Substitutions in an antibody Fv designed against a GntR family regulator

The target was a GntR family transcriptional regulator from Eubacteriales, possibly a single domain of it: MFSIDFRNPKPIYEQLSDSIEKLAIKGILKPDEQLPSVRQLAMELSINPNTIQRAYTALESKGITYSVKGRGSFICPNCKDAINNRLENIKNEIQKLVYEARDIGATDDLISSWIK

Starting Fv, with VH and VL each numbered sequentially: VH: EVQLQESGPSLVKPSQTLSLTCSVTGDSITSRLYSWIRKFPGNKLEYMGYILSSGRADYHPSLKSRISITRDTSKNQHYLQLSSVTTEDTATYYCANGPGFYWGEGTLVTVSA VL: DIVLTQSPATLSVTPGDSVSLSCRASQSVYDNIHWYQQKSHESPRLLIKYTNQLFSGIPSRFSGSGSGTDFTLSINSVETEDFGMYFCQQLDYLPFTFGGGTKLEIK

Predicted structure:
């Protein structure tokens, strides 16, 4: 579930936040589900508690989790909205790149062949 | 207090499999990450790999084709297997609680014909 | 892999001197540095975890500082039992790489 990987070039806090986000997107972590405490997860993974806190802070800033004082961190009921906003931004960037490709002479057939 | 002890052969022939056991007292091997680390002649330390509290292991990419870390939770032991050894695998092998909170005594393994 | 460069390679001092050992990371590791001591014929012993946290049972003459890429282990008033090898380890990226070590020896 929460895994770290030798070949992943990202720092451990990003690997953790990406893993939790992916589980939330897939519905494996459900709305309002409580994440392990920073202290417990740091102990289980033998990782710096500051690293776990950094991962949880990143998730909250992305709108994937919310905090309840004295209770911990929870999966946002509206994390689908945050995900949809990220997808819309990705769509816009793809469209920008397609426009640039057309400007330098790429045909629509060529561009479409890149998405197979 | 957490104590770790490595055991296994001190001499292994090239092309054979090196097998070591780490016996742990004072902590459950399922409570946190446990590591294997080796020290080459010349004082170079290499982090070989880990086994997580879940039982999932992962390894340094340079060793991945020939290393295995496993455990037996009923004996509170974890194991290192390194296949197809060469003289370049001669080192002192350590097991450790976490990435290095407490270390075993270490065992020198010499790979020689 | 993250490269940790320790300097100096060898440090010759008299008991009672205060010393600083350097560890530089090839990229930021935040506060994720451990410091170990290894005396002849002994296993490594953790001195400082996560940059500046003194490990249980370690004398207070040892301290750590730094952040990001530059880290320091300080020994205030070196004692005769302190001579040996000192290694840093980063814990922000896998694999958890070690530095090449600094030998602290008696002058």
């Amino acid at each position: 579930m929460f895994s770290i990987d030798f070949r992943n070039p990202k720092p451990i806090y990003e690997q953790l936040s990406d893993s939790i986000e992916k589980l939330a997107i897939k519905g494996i972590l459900k709305p309002d589900e409580q994440l392990p405490s920073v202290r417990q997860l740091a102990m289980e993974l033998s990782i710096n508690p500051n690293t776990i806190q950094r991962a949880y802070t990143a998730l909250e800033s992305k709108g994937i989790t919310y905090s309840v004082k004295g209770r911990g961190s929870f999966i946002c009921p509206n994390c689908k909205d945050a995900i949809n906003n990220r997808l819309e931004n990705i769509k816009n960037e793809i469209q920008k790149l397609v426009y640039e490709a057309r400007d330098i002479g790429a045909t629509d057939d060529l561009i479409s062949s890149w998405i197979k | 207090e957490v104590q770790l002890q490595e055991s296994g052969p001190s001499l292994v022939k090239p092309s054979q499999t090196l097998s070591l056991t780490c016996s742990v007292t004072g902590d459950s091997i399922t409570s946190r990450l446990y590591s294997w680390i080796r020290k080459f002649p010349g004082n170079k330390l290499e982090y070989m790999g880990y086994i997580l509290s879940s039982g999932r292991a992962d390894y340094h990419p340079s060793l991945k084709s020939r290393i295995s870390i496993t455990r037996d939770t009923s004996k509170n032991q974890h194991y290192l297997q390194l296949s197809s050894v060469t003289t370049e695998d001669t080192a002192t092998y350590y097991c450790a609680n976490g990435p290095g909170f407490y270390w075993g005594e270490g065992t020198l393994v010499t790979v020689s014909a | 892999d993250i490269v940790l460069t320790q300097s100096p390679a060898t440090l010759s001092v008299t008991p009672g001197d205060s010393v600083s050992l350097s560890c530089r990371a090839s990229q930021s590791v935040y506060d994720n540095i451990h410091w170990y001591q290894q005396k002849s014929h002994e296993s490594p012993r953790l001195l400082i975890k996560y940059t500046n946290q003194l490990f249980s049972g370690i004398p207070s003459r040892f301290s750590g500082s730094g952040s990001g890429t530059d880290f320091t282990l300080s020994i205030n008033s070196v004692e005769t039992e302190d001579f040996g090898m000192y290694f840093c380890q980063q814990l922000d990226y896998l694999p958890f790489t070690f530095g090449g070590g600094t030998k602290l020896e008696i002058k």

All structures were computer models, and all binding effects were predicted from their interfaces rather than measured.

1. With VH R56→Y in place, the binder was predicted to match the template, initially the starting Fv. Arginine had hydrogen-bonded to the backbone of target I4, whereas tyrosine lay against target S3. The exchange appeared even, and R56 was retained.

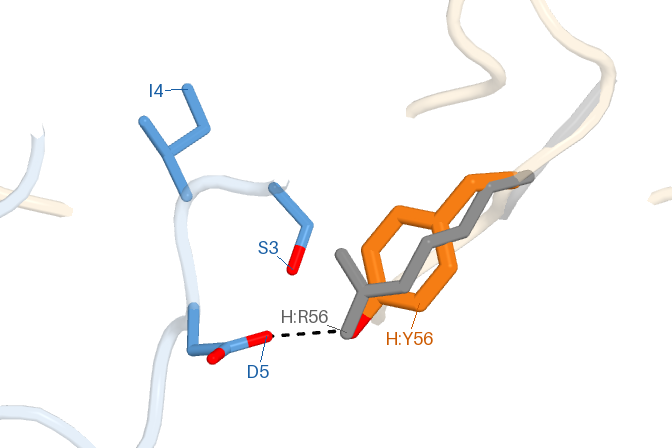
VH R56→Y beside target S3, I4 and D5, with the old side chain gray, the new one orange and target residues blue. Dashes in these pictures mark polar contacts in a single prediction; the text follows the consensus of the predictions, so the two can differ.

2. The model estimated that VH Y50→F + VH D58→I greatly diminished binding. Y50 and D58 had both packed against target F6 and hydrogen-bonded to the backbone of target I4 and F6, respectively. Neither replacement could supply those bonds, but the variant could not be placed reliably, leaving the cause uncertain.

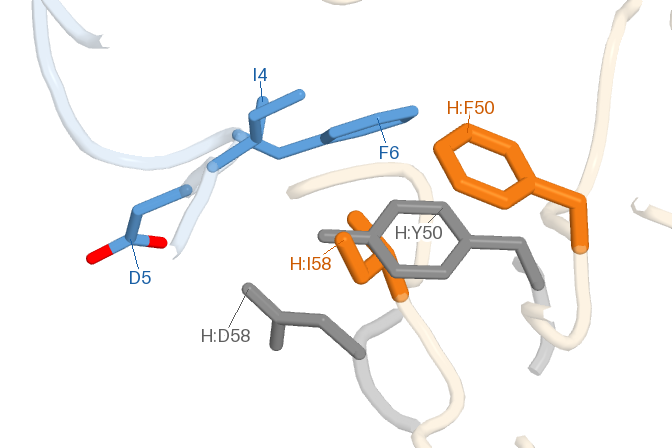
VH Y50→F + VH D58→I near target I4, D5 and F6.

3. In predicted binding, the VL D31→E + VL Y93→D variant was severely impaired. D31 had hydrogen-bonded to target N48 and N50 and formed a salt bridge with target R54, while Y93 had covered target K10 and P11. No dependable model emerged, but either the longer acid or the missing ring could have disturbed the fit.

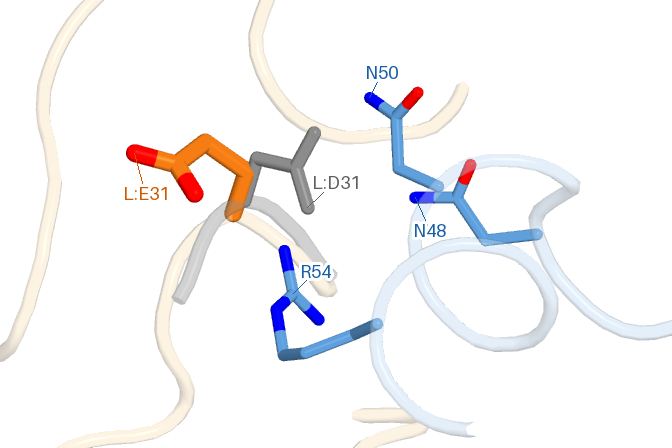
VL D31→E, laid onto the template's pose, near target N48, N50 and R54.

4. Carrying VH Y50→L, the binder was expected to roughly equal the template. Leucine gave up the contacts with target I4 but still met target F6, and VL D31 gained packing against target N50. The tyrosine's hydrogen bond thus seemed dispensable, although the template was kept.

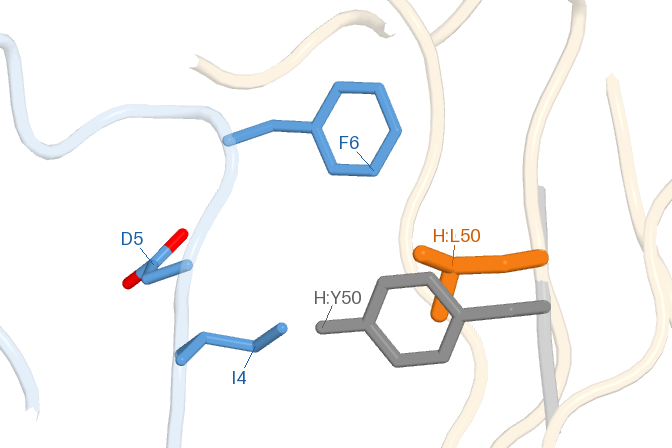
VH Y50→L near target I4, D5 and F6.

5. By the model's estimate, VH S31→Y + VL Y30→K sharply weakened binding. VH S31 had only grazed target M43 and E44, while VL Y30 had rested against target Y13 and R54. Crowding by the new tyrosine or repulsion between lysine and target R54 was plausible, but the pose was too uncertain to say.

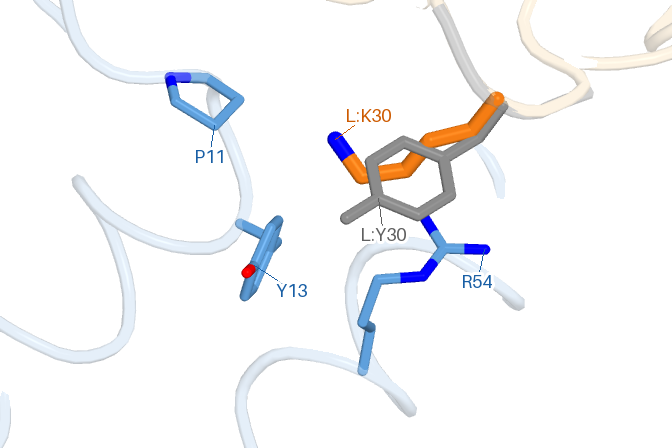
VL Y30→K, laid onto the template's pose, near target P11, Y13 and R54.

6. Computed binding of the VL D92→Q variant was impaired. D92 had formed a backbone-to-backbone hydrogen bond with target I12, which glutamine could in principle also make. The lost negative charge may therefore have mattered, though no reliable pose was available to show it.

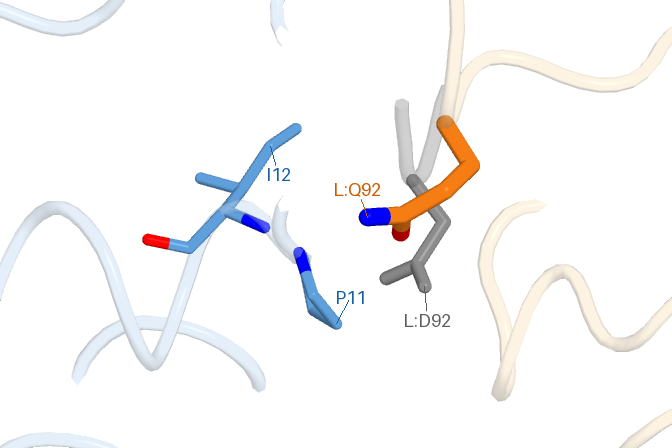
VL D92→Q near target P11 and I12.

7. With VH L33→V + VH S53→P, the binder was predicted to outperform the template. L33 had made a backbone hydrogen bond with target S46; the shorter valine packed against target L45 and S46. Proline, like serine, only brushed target E44, but may have stiffened CDR-H2. VH K64 also gained contact with target R7. Both substitutions entered the template.

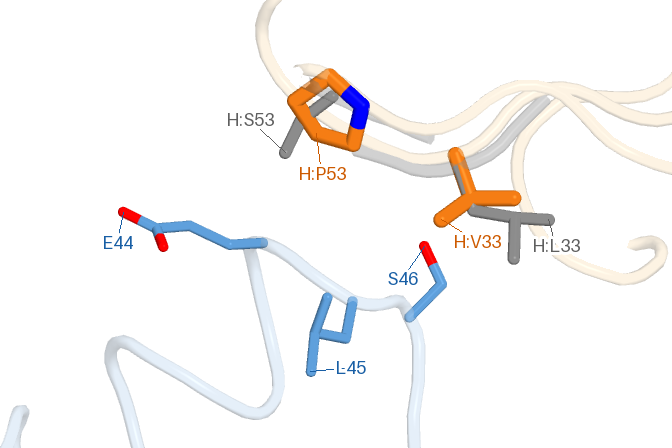
VH L33→V + VH S53→P near target E44, L45 and S46.

8. The model estimated that VL Y30→A + VL D92→E boosted binding. Alanine surrendered the packing against target Y13 and most of that against R54. Glutamate kept the backbone bond to target I12, packed on P11 and formed a salt bridge with R54. Its longer reach, perhaps helped by removal of the ring, apparently outweighed the losses, which included contacts from VH K64 to target R7 and VL Y50 to target P49. This variant became the template.

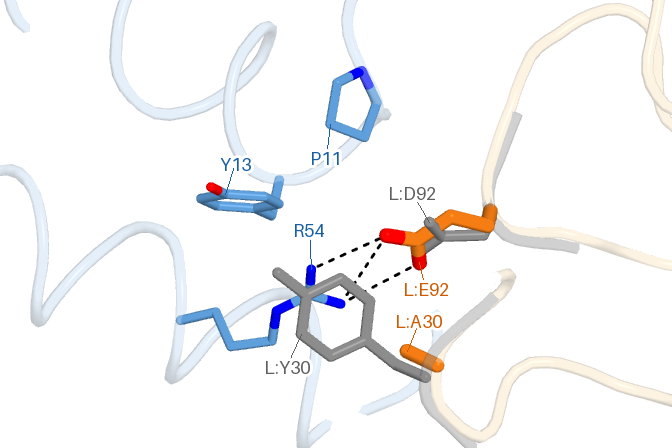
VL Y30→A + VL D92→E near target P11, Y13 and R54.

9. Predicted binding of the VH V33→L variant was poorer. The restored leucine touched target L45 and made backbone hydrogen bonds with E44 and S46, but lost valine's packing against S46. This isolated reversal suggested that the compact side chain fitted better, so valine stayed.

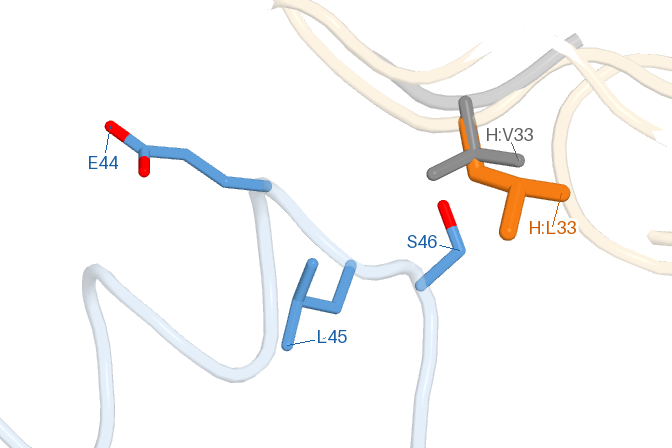
VH V33→L near target E44, L45 and S46.

10. With VL L91→A, the binder was expected to fall far short of the template. Both residues scarcely reached target I12. Elsewhere, however, VH V33 traded packing on target S46 for a backbone bond to E44, and VL L94 lost target I4. Leucine may have supported the binding loops from behind.

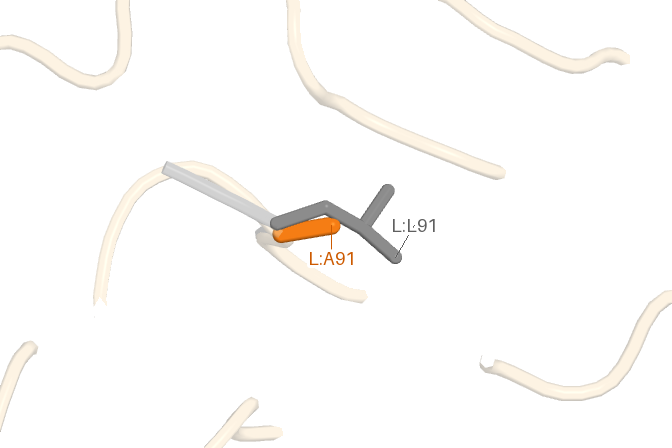
VL L91→A, with no target residue close enough to be drawn.

11. The model indicated that VH R56→Q + VL F96→G greatly reduced binding. In this template R56 only skimmed target S3, as did glutamine. Glycine lost the hydrophobic contact that F96 had made with target I12, and VH V33 no longer packed against target S46. The missing ring was the likelier cause, though it was not tested alone.

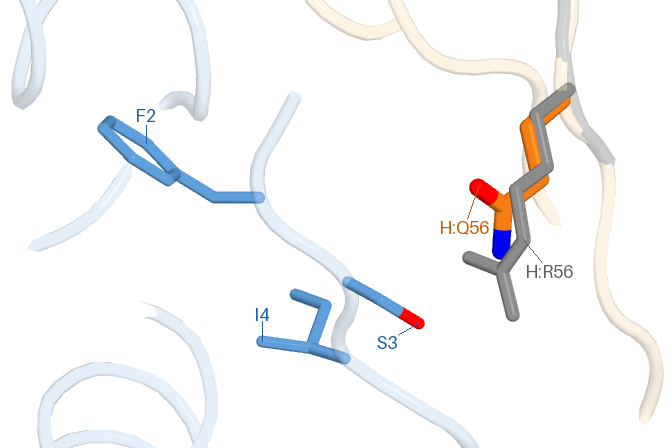
VH R56→Q near target F2, S3 and I4.

12. In modelled binding, the VL Y50→E + VL L94→I variant was much worse. Glutamate still lay against target N48 but lacked tyrosine's hydrogen bond to its backbone. Isoleucine kept leucine's contacts with target I4 and F6 and added I12. Extra contact evidently did not ensure a better fit, but the two effects could not be separated.

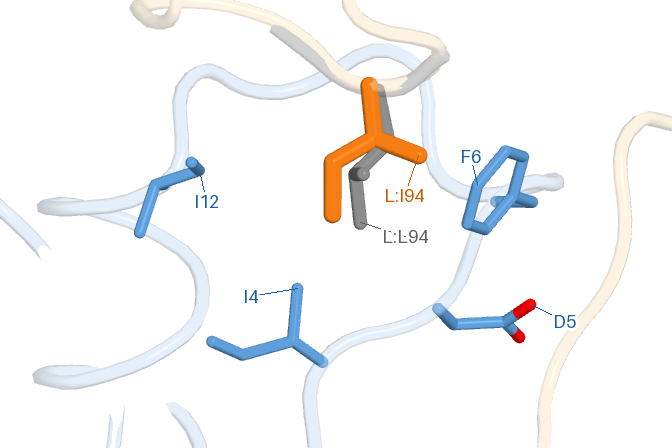
VL L94→I near target I4, D5, F6 and I12.

13. Bearing VL A30→G + VL P95→S, the binder was predicted to underperform the template badly. Glycine lost alanine's faint contact with target R54, and serine largely lost proline's packing against target F6. VH Y50 also lost its bond to target I4, while new contacts arose at target D5, F6 and P9. Both substitutions may have loosened their loops.

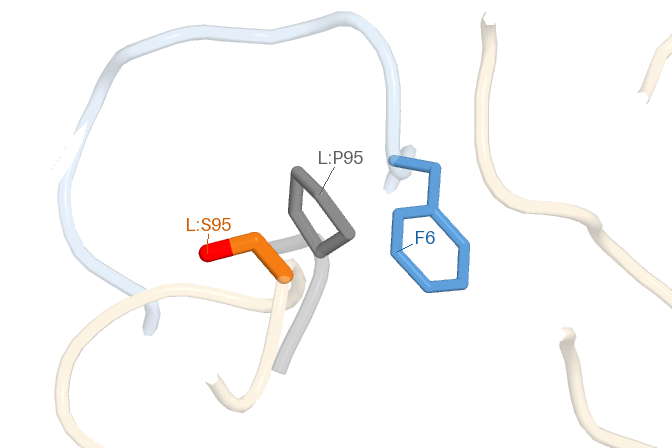
VL P95→S near target F6.

14. The model estimated that VH Y59→F left binding about the same. Either ring made only marginal contact with target F6, so the hydroxyl probably contributed little. Y59 remained.

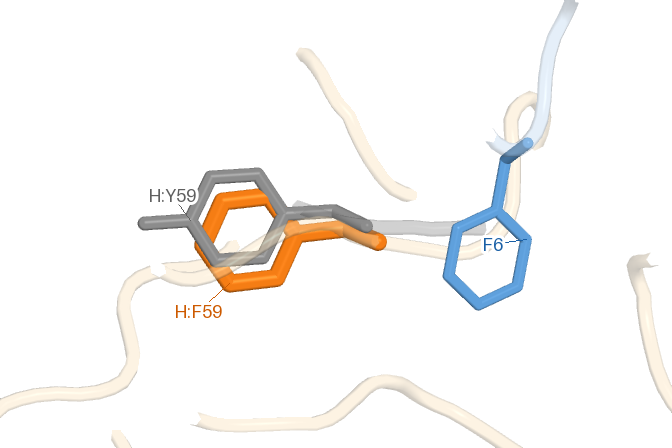
VH Y59→F near target F6.

15. Predicted binding of the VH D58→N + VL Y50→H variant was greatly impaired. Asparagine removed a like-charge pairing with target D5 and still packed on F6, but its hydrogen bond moved from the backbone of F6 to that of I4. Histidine packed on and bonded to target N48, though no longer through the target's backbone. The original bond geometry may have mattered more than relieving repulsion.

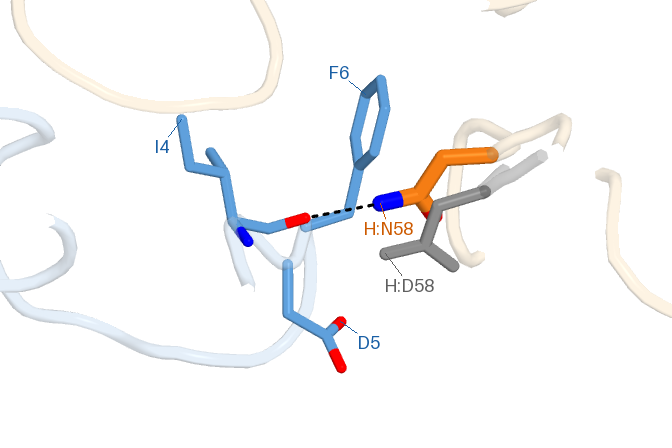
VH D58→N near target I4, D5 and F6.

16. With VH Y50→W, the binder was predicted to surpass the template. Tyrosine had packed on target F6 and bonded to the I4 backbone; tryptophan dropped that bond and packed against both residues, while VL L94 lost contact with target I4. The broader ring probably covered this hydrophobic patch better than tyrosine or leucine. W50 joined the template.

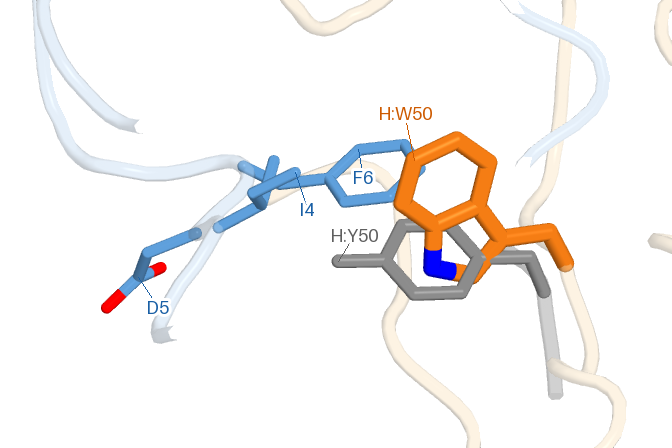
VH Y50→W near target I4, D5 and F6.

17. By the model's estimate, VH W50→Y + VH P53→S diminished binding. Tyrosine regained its bond to target I4 at the expense of packing there. Proline had by now settled against target E44, which serine hardly reached, and VL L94 lost a contact with target I12. The result agreed with the preference for tryptophan but did not isolate proline's contribution.

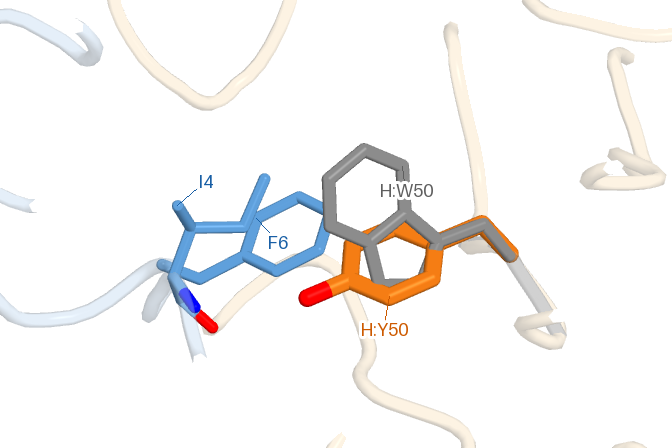
VH W50→Y near target I4 and F6.

18. Computed binding of the VH L52→F + VL L91→D variant was severely impaired. Phenylalanine packed against target L45, which leucine had only grazed, and VL residue 91 remained almost out of reach of target I12. VH V33 lost its hold on target S46 and bonded to the E44 backbone instead. A similar shift had followed VL L91→A, hinting again at a supporting role for that leucine.

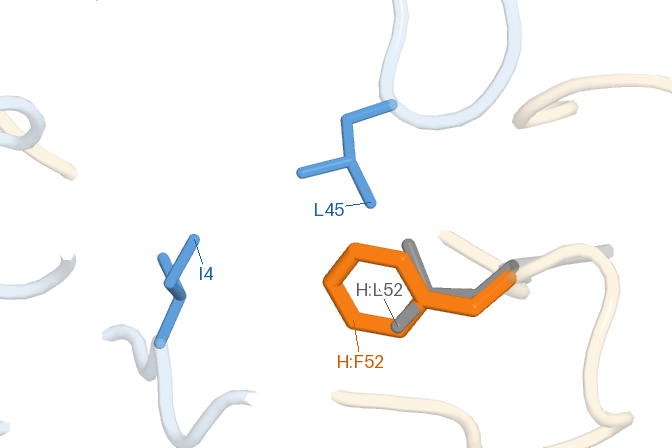
VH L52→F near target I4 and L45.

The best design was variant 16, carrying VH L33→V + VH Y50→W + VH S53→P + VL Y30→A + VL D92→E. Its interface was modelled with confidence, and it was predicted to bind far better than the starting Fv.

Final sequence: VH: EVQLQESGPSLVKPSQTLSLTCSVTGDSITSRVYSWIRKFPGNKLEYMGWILPSGRADYHPSLKSRISITRDTSKNQHYLQLSSVTTEDTATYYCANGPGFYWGEGTLVTVSA VL: DIVLTQSPATLSVTPGDSVSLSCRASQSVADNIHWYQQKSHESPRLLIKYTNQLFSGIPSRFSGSGSGTDFTLSINSVETEDFGMYFCQQLEYLPFTFGGGTKLEIK

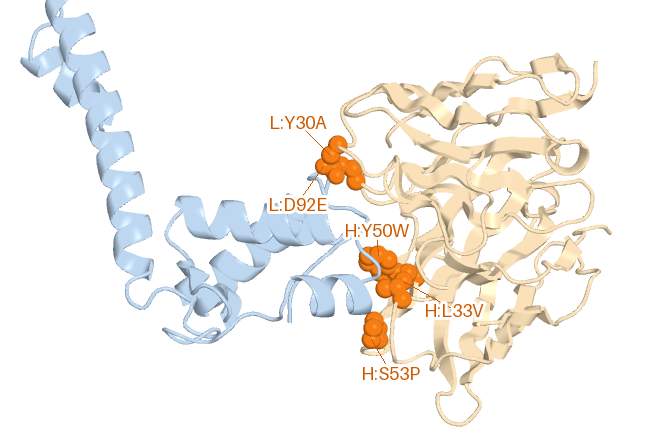
The final complex, with the target pale blue, the binder pale orange and the side chains that differ from the start as orange spheres.

The predictions favored hydrophobic cover for target I4, F6 and I12. A large aromatic residue at VH 50 met I4 and F6, with VH Y47, VH P61, VL L94 and VL P95 also surrounding F6. VL F96 and L94 covered target I12, and VL Y93 lay against target K10 and P11. Target L45 and S46 suited a compact valine at VH 33, accompanied by VH P53 against target E44.

Among polar contacts, the models favored glutamate at VL 92 to reach target R54, paired with alanine at VL 30. They retained VL D31, N32 and Y50 as hydrogen-bonding partners for target N48, N50 and T51, and VH D58 for the target F6 backbone.

The predictions argued against replacing VL L91 with alanine or neutralizing VL 92. Less certainly, since these substitutions came in pairs, they disfavored glycine or serine in the VL contact loops and changes to VH D58, VL D31, VL Y50 or VL Y93.